The surface we are looking at belongs to CheW, a chemotaxis protein from Desulfovibrio. It takes in an exposed strand, a short helix and some neighboring strands and loops, with hydrophobic side chains lying among charged ones. A 68-residue minibinder covers it. Every structure and outcome here is a model's prediction, and experiments could tell a different story.

Here is the target: MNSDDHSPTGMVQFGTFYLEGQLFGVDILRMREILLPQAMTQVPRATREMEGVINLRGQVIPVISLRQRLGIPRRPFDKRTRIINMEIDGMVVGFLVDAIGHVHRYARREINEPPVLYGGVETEAITGMVITEQGMLMVLDTARLISLDSLRNALDG

And here is the starting binder: PSSALETIFSDEEVLSAYLEDGEAYVELSDSDGNVREVLLEDIDEDLVPPDDEEMRFIFELFKERLKQ

Predicted structure:
């Protein structure tokens, strides 16, 4: 009767970036701003992934290390390091990345199941992958990148 | 060494690019730390160097966001 076929019906566009030479992407509609790293203010109850906060045009933006979130060791910033501000459930959150990539476009049917483990650690935020000319694009679900409750607790301390 | 930080404003560095009130902006800083904002639509995309990956990403990102 009714097929449970979830055939893709449209194109998905990804803003992409690098972490440890691996290409990652998020739905481009979640990306709000790209900026150079700024001096960050430490907060008393920061999680392991939290770098601090920045004041951006009067708005306090928490900044998260995507490396730490995905189990990749931190590295010193260099000239390619960027903060990408993304909207997650009405909150703007900054994410440190090694470098920006390009905008990629794929049909939903081209998005495969994610690997079971990525680097032996956390795969919950990785919800898909696409095979590209340069290797694999790992698709991230922004809603799974951070806990908004944890960020709010860190900011309240 | 990439020319990713190089822009059509060769003595300036891109500090940020963002969308606000239906317009896309780029913040530029000169070597003295003076900051100015320009509308993305006022930057001629054809004058962006082919190897300026950051500006090309900015154009691509915000062209798609402004359509929606």
């Amino acid at each position: 009767m009714n097929s449970d076929d979830h055939s893709p019906t449209g194109m998905v566009q990804f803003g992409t970036f690098y972490l440890e030479g691996q290409l990652f992407g998020v739905d481009i509609l979640r990306m709000r701003e790209i900026l150079l790293p700024q001096a960050m203010t430490q907060v008393p109850r920061a999680t392991r992934e939290m770098e601090g906060v920045i004041n951006l045009r009067g708005q306090v933006i928490p900044v998260i290390s995507l490396r730490q979130r995905l189990g990749i060791p931190r590295r010193p910033f260099d000239k390619r390091t960027r903060i990408i501000n993304m909207e997650i459930d009405g909150m703007v959150v900054g994410f440190l990345v090694d470098a920006i990539g390009h905008v990629h476009r794929y049909a939903r049917r081209e998005i495969n199941e994610p690997p079971v483990l990525y680097g032996g650690v956390e795969t919950e935020a990785i919800t898909g992958m696409v095979i590209t000319e340069q290797g694999m694009l790992m698709v991230l679900d922004t809603a799974r990148l951070i806990s908004l409750d944890s960020l709010r607790n860190a900011l309240d301390g | 060494p990439s020319s990713a930080l190089e822009t059509i404003f060769s003595d300036e560095e891109v500090l940020s690019a963002y969308l606000e009130d239906g317009e896309a902006y780029v913040e530029l800083s000169d070597s003295d730390g003076n900051v100015r904002e320009v509308l993305l639509e006022d930057i001629d995309e054809d004058l962006v160097p082919p190897d300026d990956e950051e500006m090309r990403f900015i154009f691509e990102l915000f062209k798609e966001r402004l359509k929606q």

The binder's first strand pairs with the target's, backbone to backbone: Leu15 with target Leu36, and Ala17 with target Ile34. Alongside runs the binder's helix, where Glu54 forms a salt bridge with target Arg82, Phe57 rests among residues including target Met31, Ile34 and Ile100, and Leu61 meets target Ile28 and Ile34. We compare each mutant with the best design so far, which we call the reference.

## Mutant 1: A17Y

We begin on the binder's strand with A17Y: probably a better binder, the model predicts. Alanine offers only its backbone hydrogen bond to target Ile34. Tyrosine keeps that bond and lays its ring against the isoleucine, a plausible source of the gain. Other contacts shift too: binder Ile58 reaches Ile34, and binder Glu27 pairs with target Arg57, while the salt bridge from binder Glu60 to target Arg105 goes. This mutant becomes the reference.

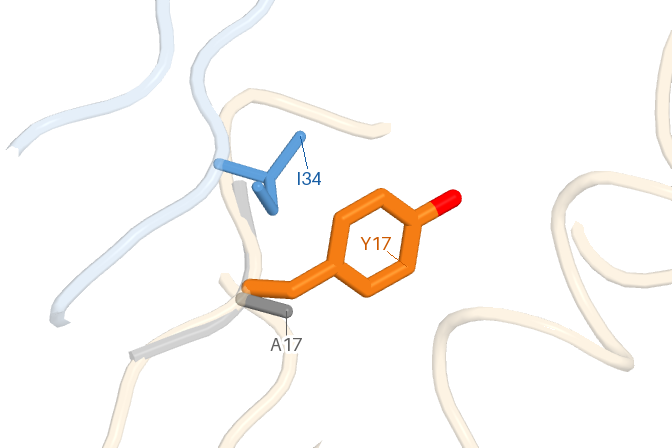
A17Y beside target Ile34, with the old side chain in gray, the new one in orange and the target in blue. Dashes in these pictures mark polar contacts in a single prediction; the text follows the consensus of the predictions, so the two can differ.

## Mutant 2: Y18R

Next door we evaluate Y18R, and the predicted effect on binding is unfavorable. Tyr18 lies against target Glu33 and Arg57. Arginine keeps the Glu33 contact but brings a positive charge near Arg57, and binder Glu27 loses its salt bridge to that residue. Binder Leu19 gains a backbone hydrogen bond to target Arg32, but in this setting the trade seems a poor one. We keep Tyr18.

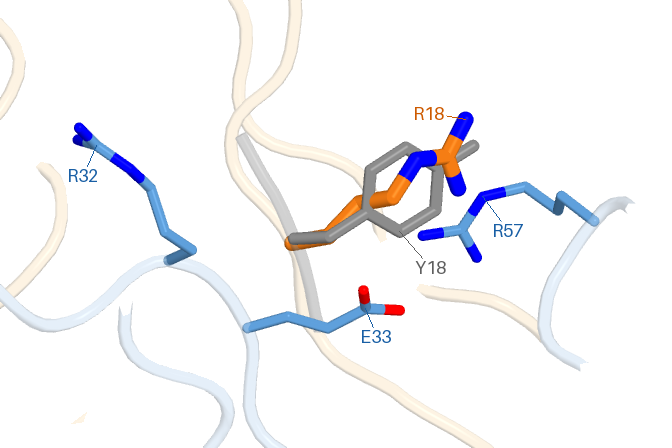
Y18R with target Arg32, Glu33 and Arg57.

## Mutant 3: E54S, E60W, E64L

The predicted effect of E54S, E60W and E64L together is much weaker binding. In the reference, these helix glutamates all touch the target: Glu54 pairs with Arg82, Glu60 lies against Val103, and Glu64 bonds to Gln13 and Arg105. The mutant cannot be placed reliably on the target. Removing acidic partners for the target's arginines may be the trouble, but we cannot separate the substitutions, and none is kept.

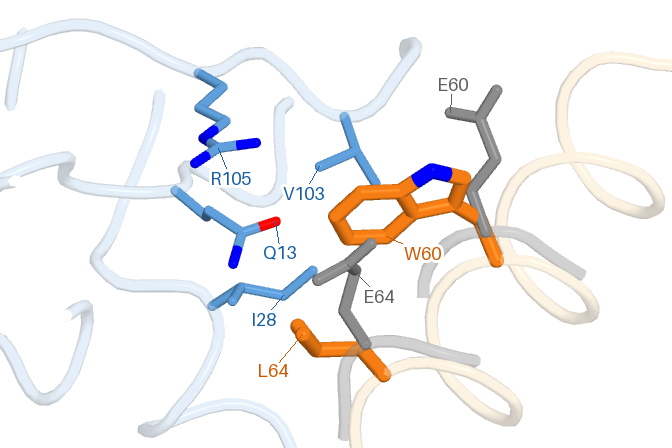
E64L and E60W with target Gln13, Ile28, Val103 and Arg105.

## Mutant 4: Y17A, Y18R, L61V

Now take Y17A and Y18R on the strand, with L61V on the helix: predicted to be a better binder. Ala17 gives up the ring contact with target Ile34 but keeps the backbone bond. Arg18 lies against target Glu33 and Arg57, despite the like charge, and binder Leu19 again bonds to target Arg32. Val61 touches target Met31, where leucine also reached Ile28 and Ile34.

Notice that both strand substitutions run against our earlier results. Perhaps valine outweighs them, or perhaps their effects depend on their neighbors. All three go into the new reference.

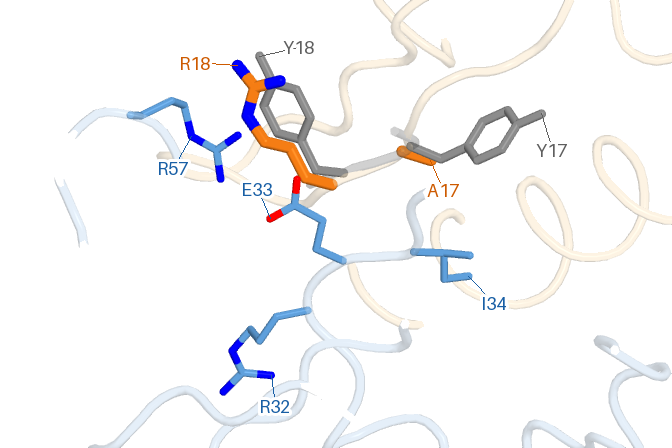
Y18R and Y17A with target Arg32, Glu33, Ile34 and Arg57.

## Mutant 5: V61L

We evaluate the reversal V61L on its own, and the computed verdict is unfavorable. Leucine regains target Ile28 and Ile34, but its neighbor on the binder, Phe62, loses touch with Ile34. A reasonable inference is that the smaller valine lets the helix settle better, so a side chain that touches more need not be worth more. Val61 stays.

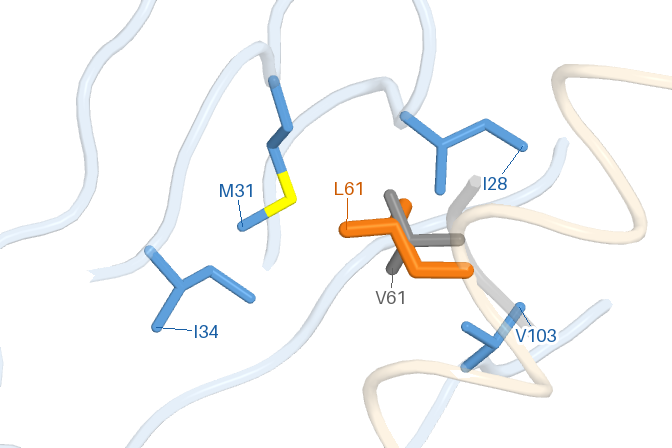
V61L with target Ile28, Met31, Ile34 and Val103.

## Mutant 6: L15A

Back on the strand, L15A is expected to weaken binding. The backbone hydrogen bond to target Leu36 survives, but binder Glu13 no longer rests against that residue. Leucine suits a strand better than alanine does, so it may help hold this end in shape. We keep it.

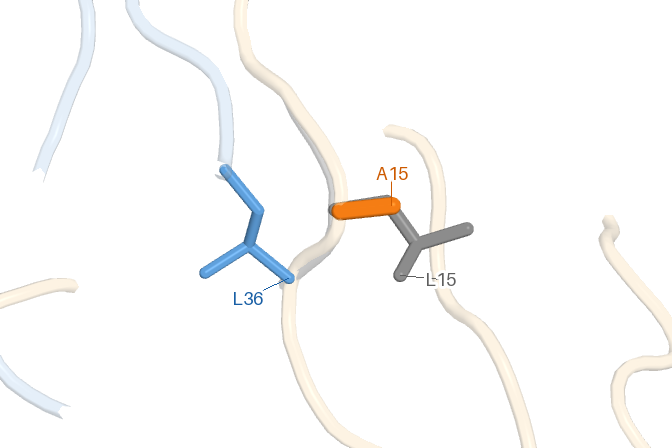
L15A beside target Leu36.

## Mutant 7: S16N

One position along comes S16N: modelled as a much worse binder. Ser16 sits against target Leu35. Asparagine keeps that contact and adds target Glu33, while binder Arg18 slips off target Arg57. A larger polar group may fit poorly beside the leucine, though these modest changes hardly explain so large a drop. Ser16 stays.

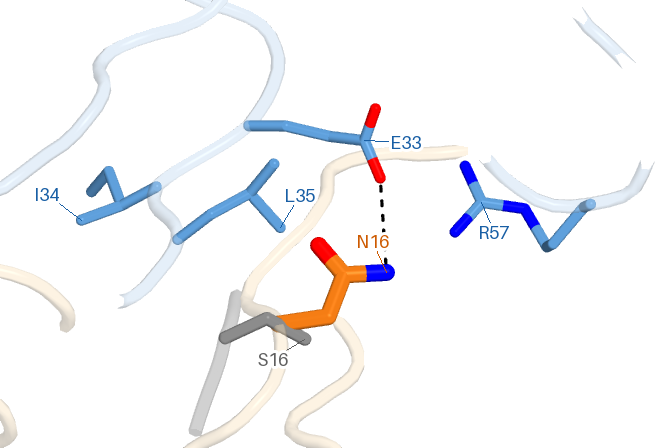
S16N with target Glu33, Ile34, Leu35 and Arg57.

## Mutant 8: S16D, E54S, R56T

We assess S16D, E54S and R56T together, and the prediction is strongly unfavorable. No dependable binding arrangement emerges. Aspartate would put a charge beside target Leu35, and serine would give up Glu54's salt bridge to target Arg82 and its contact with Ile100. Binder Arg56 has no consistent partner to lose. Any of the three could contribute, and the reference stands.

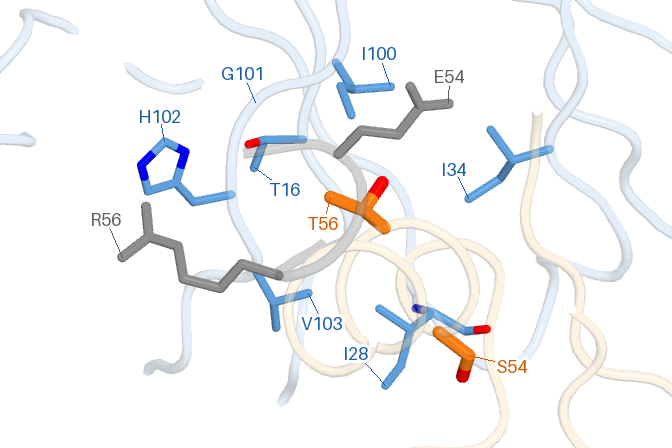
E54S and R56T, laid onto the earlier design's pose, with target Thr16, Ile28, Ile34 and Ile100 through Val103.

## Mutant 9: I8V, R18Y

With I8V and R18Y, the expected result is binding that is neither stronger nor weaker. Position 8, in a binder loop, makes no lasting target contact with either side chain. Tyr18 touches target Glu33 and Arg57 as arginine does, without the like charge. Unless the substitutions cancel, position 18 accepts either residue in this setting. The reference is unchanged.

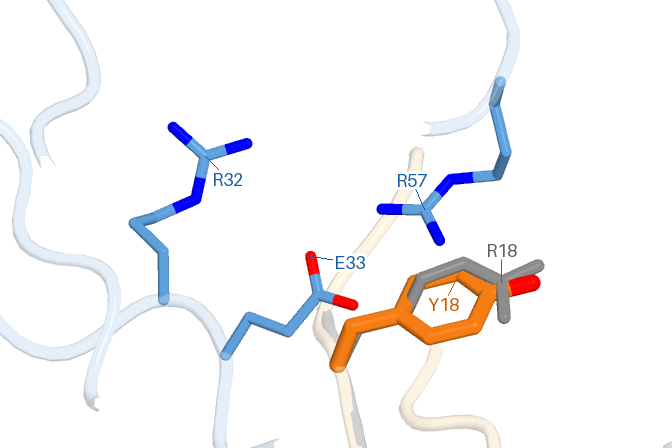
R18Y with target Arg32, Glu33 and Arg57.

## Mutant 10: R18Y, R56Q, V61L

Now R18Y comes with R56Q and V61L: predicted to be a much worse binder. Tyr18 keeps the same partners, and position 56 still has no regular one. Leu61 again spreads onto target Ile28 and Ile34, while binder Phe62 loses target Arg32 and Ile34, and binder Glu64 loses Ile28. This echoes V61L alone, but the drop is larger, so the other substitutions may add to it. None is carried forward.

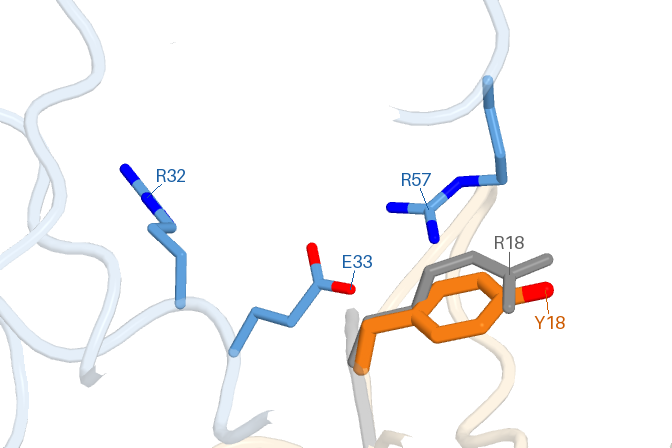
R18Y in this mutant, with target Arg32, Glu33 and Arg57.

## Mutant 11: L15G, V61M, F62K

For L15G, V61M and F62K, the modelled effect on binding is strongly unfavorable. This mutant finds no convincing position on the target. Glycine could loosen the strand that pairs with target Leu36, methionine adds length beside target Met31, and lysine swaps a ring lying on target Arg32 and Ile34 for a positive charge. Each is a plausible cost, though none is isolated. We keep the reference.

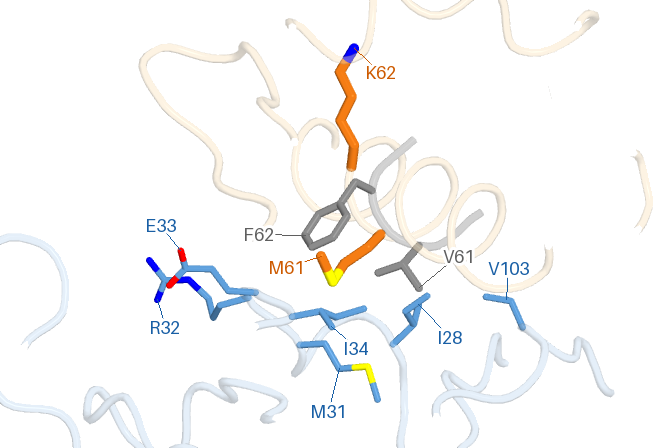
V61M and F62K with target Ile28, Met31, Arg32, Glu33, Ile34 and Val103.

## Mutant 12: R56N

The predicted effect of R56N is that binding gets weaker. Neither side chain holds a steady contact with the target, so the contacts do not explain this one. Asparagine is less comfortable in a helix than arginine, which could matter. Arg56 stays.

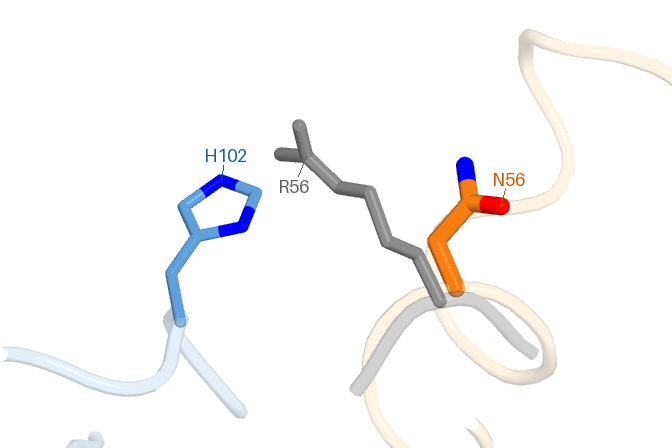
R56N near target His102.

## Mutant 13: A17L

We return to the strand for A17L: expected to be a much worse binder. Where alanine bonds through its backbone to target Ile34, the leucine mutant yields no trustworthy complex. Size alone is a poor explanation, since tyrosine helped in the starting design. Leucine's branched shape, or the altered neighbors, may be responsible. We retain Ala17.

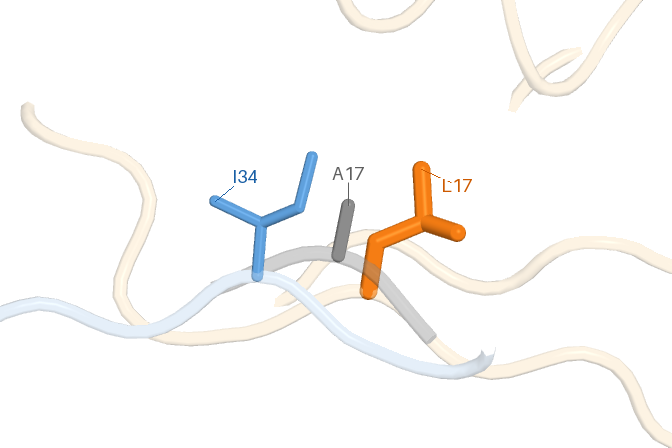
A17L beside target Ile34.

## Mutant 14: A17R, F57H, F62Y

We evaluate A17R, F57H and F62Y together, and the predicted effect is strongly unfavorable. The binder's placement becomes uncertain. Arginine would bring a charge next to target Ile34, histidine would put a more polar ring among target Met31, Ile34 and Ile100, and tyrosine would add a hydroxyl near target Arg32 and Ile34. All add polarity around a hydrophobic patch, which may be their shared problem. The reference stands.

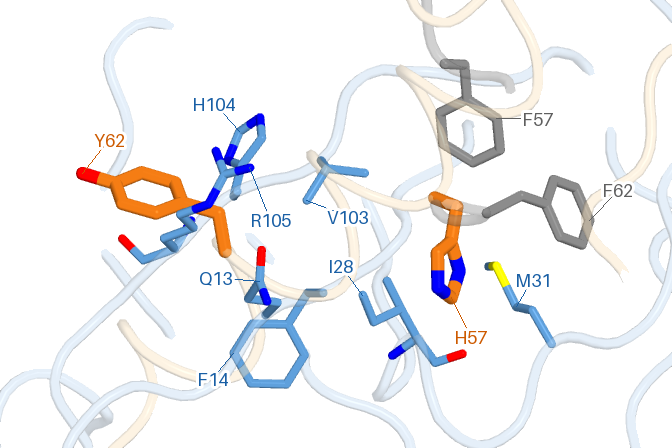
F57H and F62Y, laid onto the earlier design's pose, with target Gln13, Phe14, Ile28, Met31, Val103, His104 and Arg105.

## Mutant 15: E53D, E54M

On the helix, E53D with E54M is expected to strengthen binding. In the reference, Glu53 only grazes target Ile100 and His102, while Glu54 supplies the salt bridge to target Arg82. Now Asp53 takes over that bridge and rests on Ile100, and Met54 lies across target Ile34, Leu35, Leu36 and Arg82. Binder Ile58 also reaches Ile34, although binder Phe57 loses some contacts.

The pair appears to divide the work, preserving the charge pairing while covering more hydrophobic surface. We cannot credit either alone, and both enter the reference.

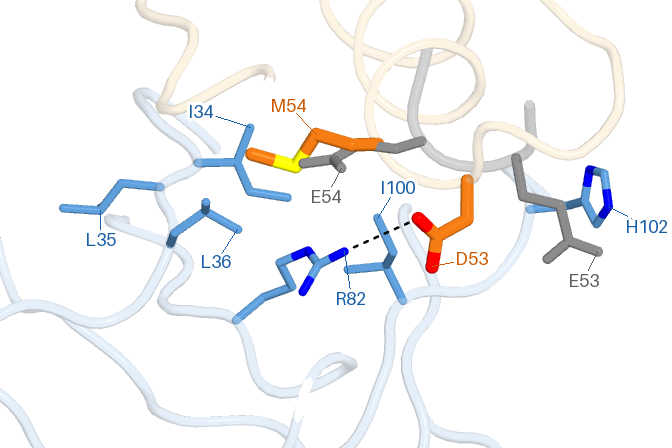
E54M and E53D with target Ile34, Leu35, Leu36, Arg82, Ile100 and His102.

## Mutant 16: F57L

Here is F57L: predicted to be a much worse binder. The phenylalanine spans target Met31, Ile34 and Ile100, whereas leucine reaches only Ile100. Binder Asp53, Ile58 and Glu64 lose contacts as well. Hydrophobicity alone seems insufficient here, and the broad ring probably helps seat the whole helix. Phe57 stays.

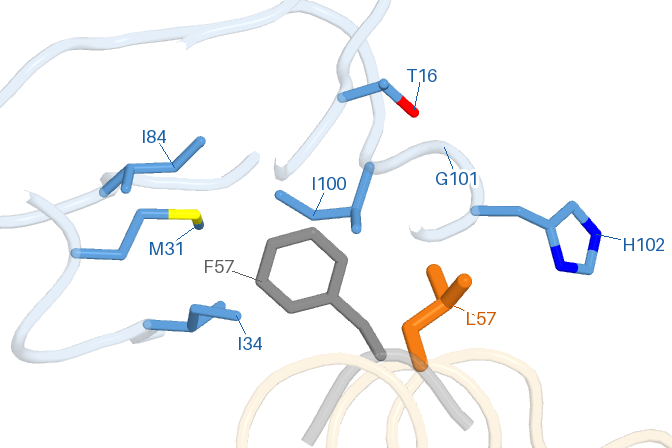
F57L with target Thr16, Met31, Ile34, Ile84, Ile100, Gly101 and His102.

## What the target asks of a binder

The best design overall is mutant 15, which differs from the start by Y18R, E53D, E54M and L61V. It is predicted to bind far better than the starting design, and its interface is modelled with confidence.

Here is its sequence: PSSALETIFSDEEVLSARLEDGEAYVELSDSDGNVREVLLEDIDEDLVPPDDDMMRFIFEVFKERLKQ

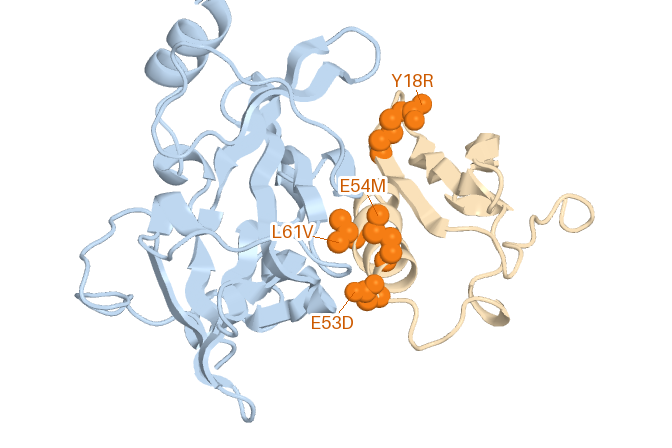
The final complex, with the target in pale blue, the binder in pale orange and the side chains that differ from the start as orange spheres.

The predictions favor a binder strand whose backbone pairs with target Arg32, Ile34 and Leu36, through positions 19, 17 and 15. Along it, they prefer leucine at 15 and a small serine at 16. Alanine serves at 17, where tyrosine helped in the starting design, and position 18 takes arginine or tyrosine depending on its surroundings.

On the binder's helix, they favor a broad hydrophobic ring at 57, a compact valine at 61, and an acid at 53 for target Arg82 combined with methionine at 54. Ile58 and Phe62 help cover target Ile34. Polar residues line the rim: in the final model, Arg56 and Glu60 hydrogen-bond to target His102, Glu64 to target Gln13, and Arg65 to the target's backbone around Leu29.

They disfavor alanine at binder position 15, asparagine at 16 or 56, and leucine at 17, 57 or 61. With less certainty about the individual causes, they also argue against combinations that leave target Arg82 without an acidic partner or bring polar groups onto the hydrophobic patch around target Met31 and Ile34.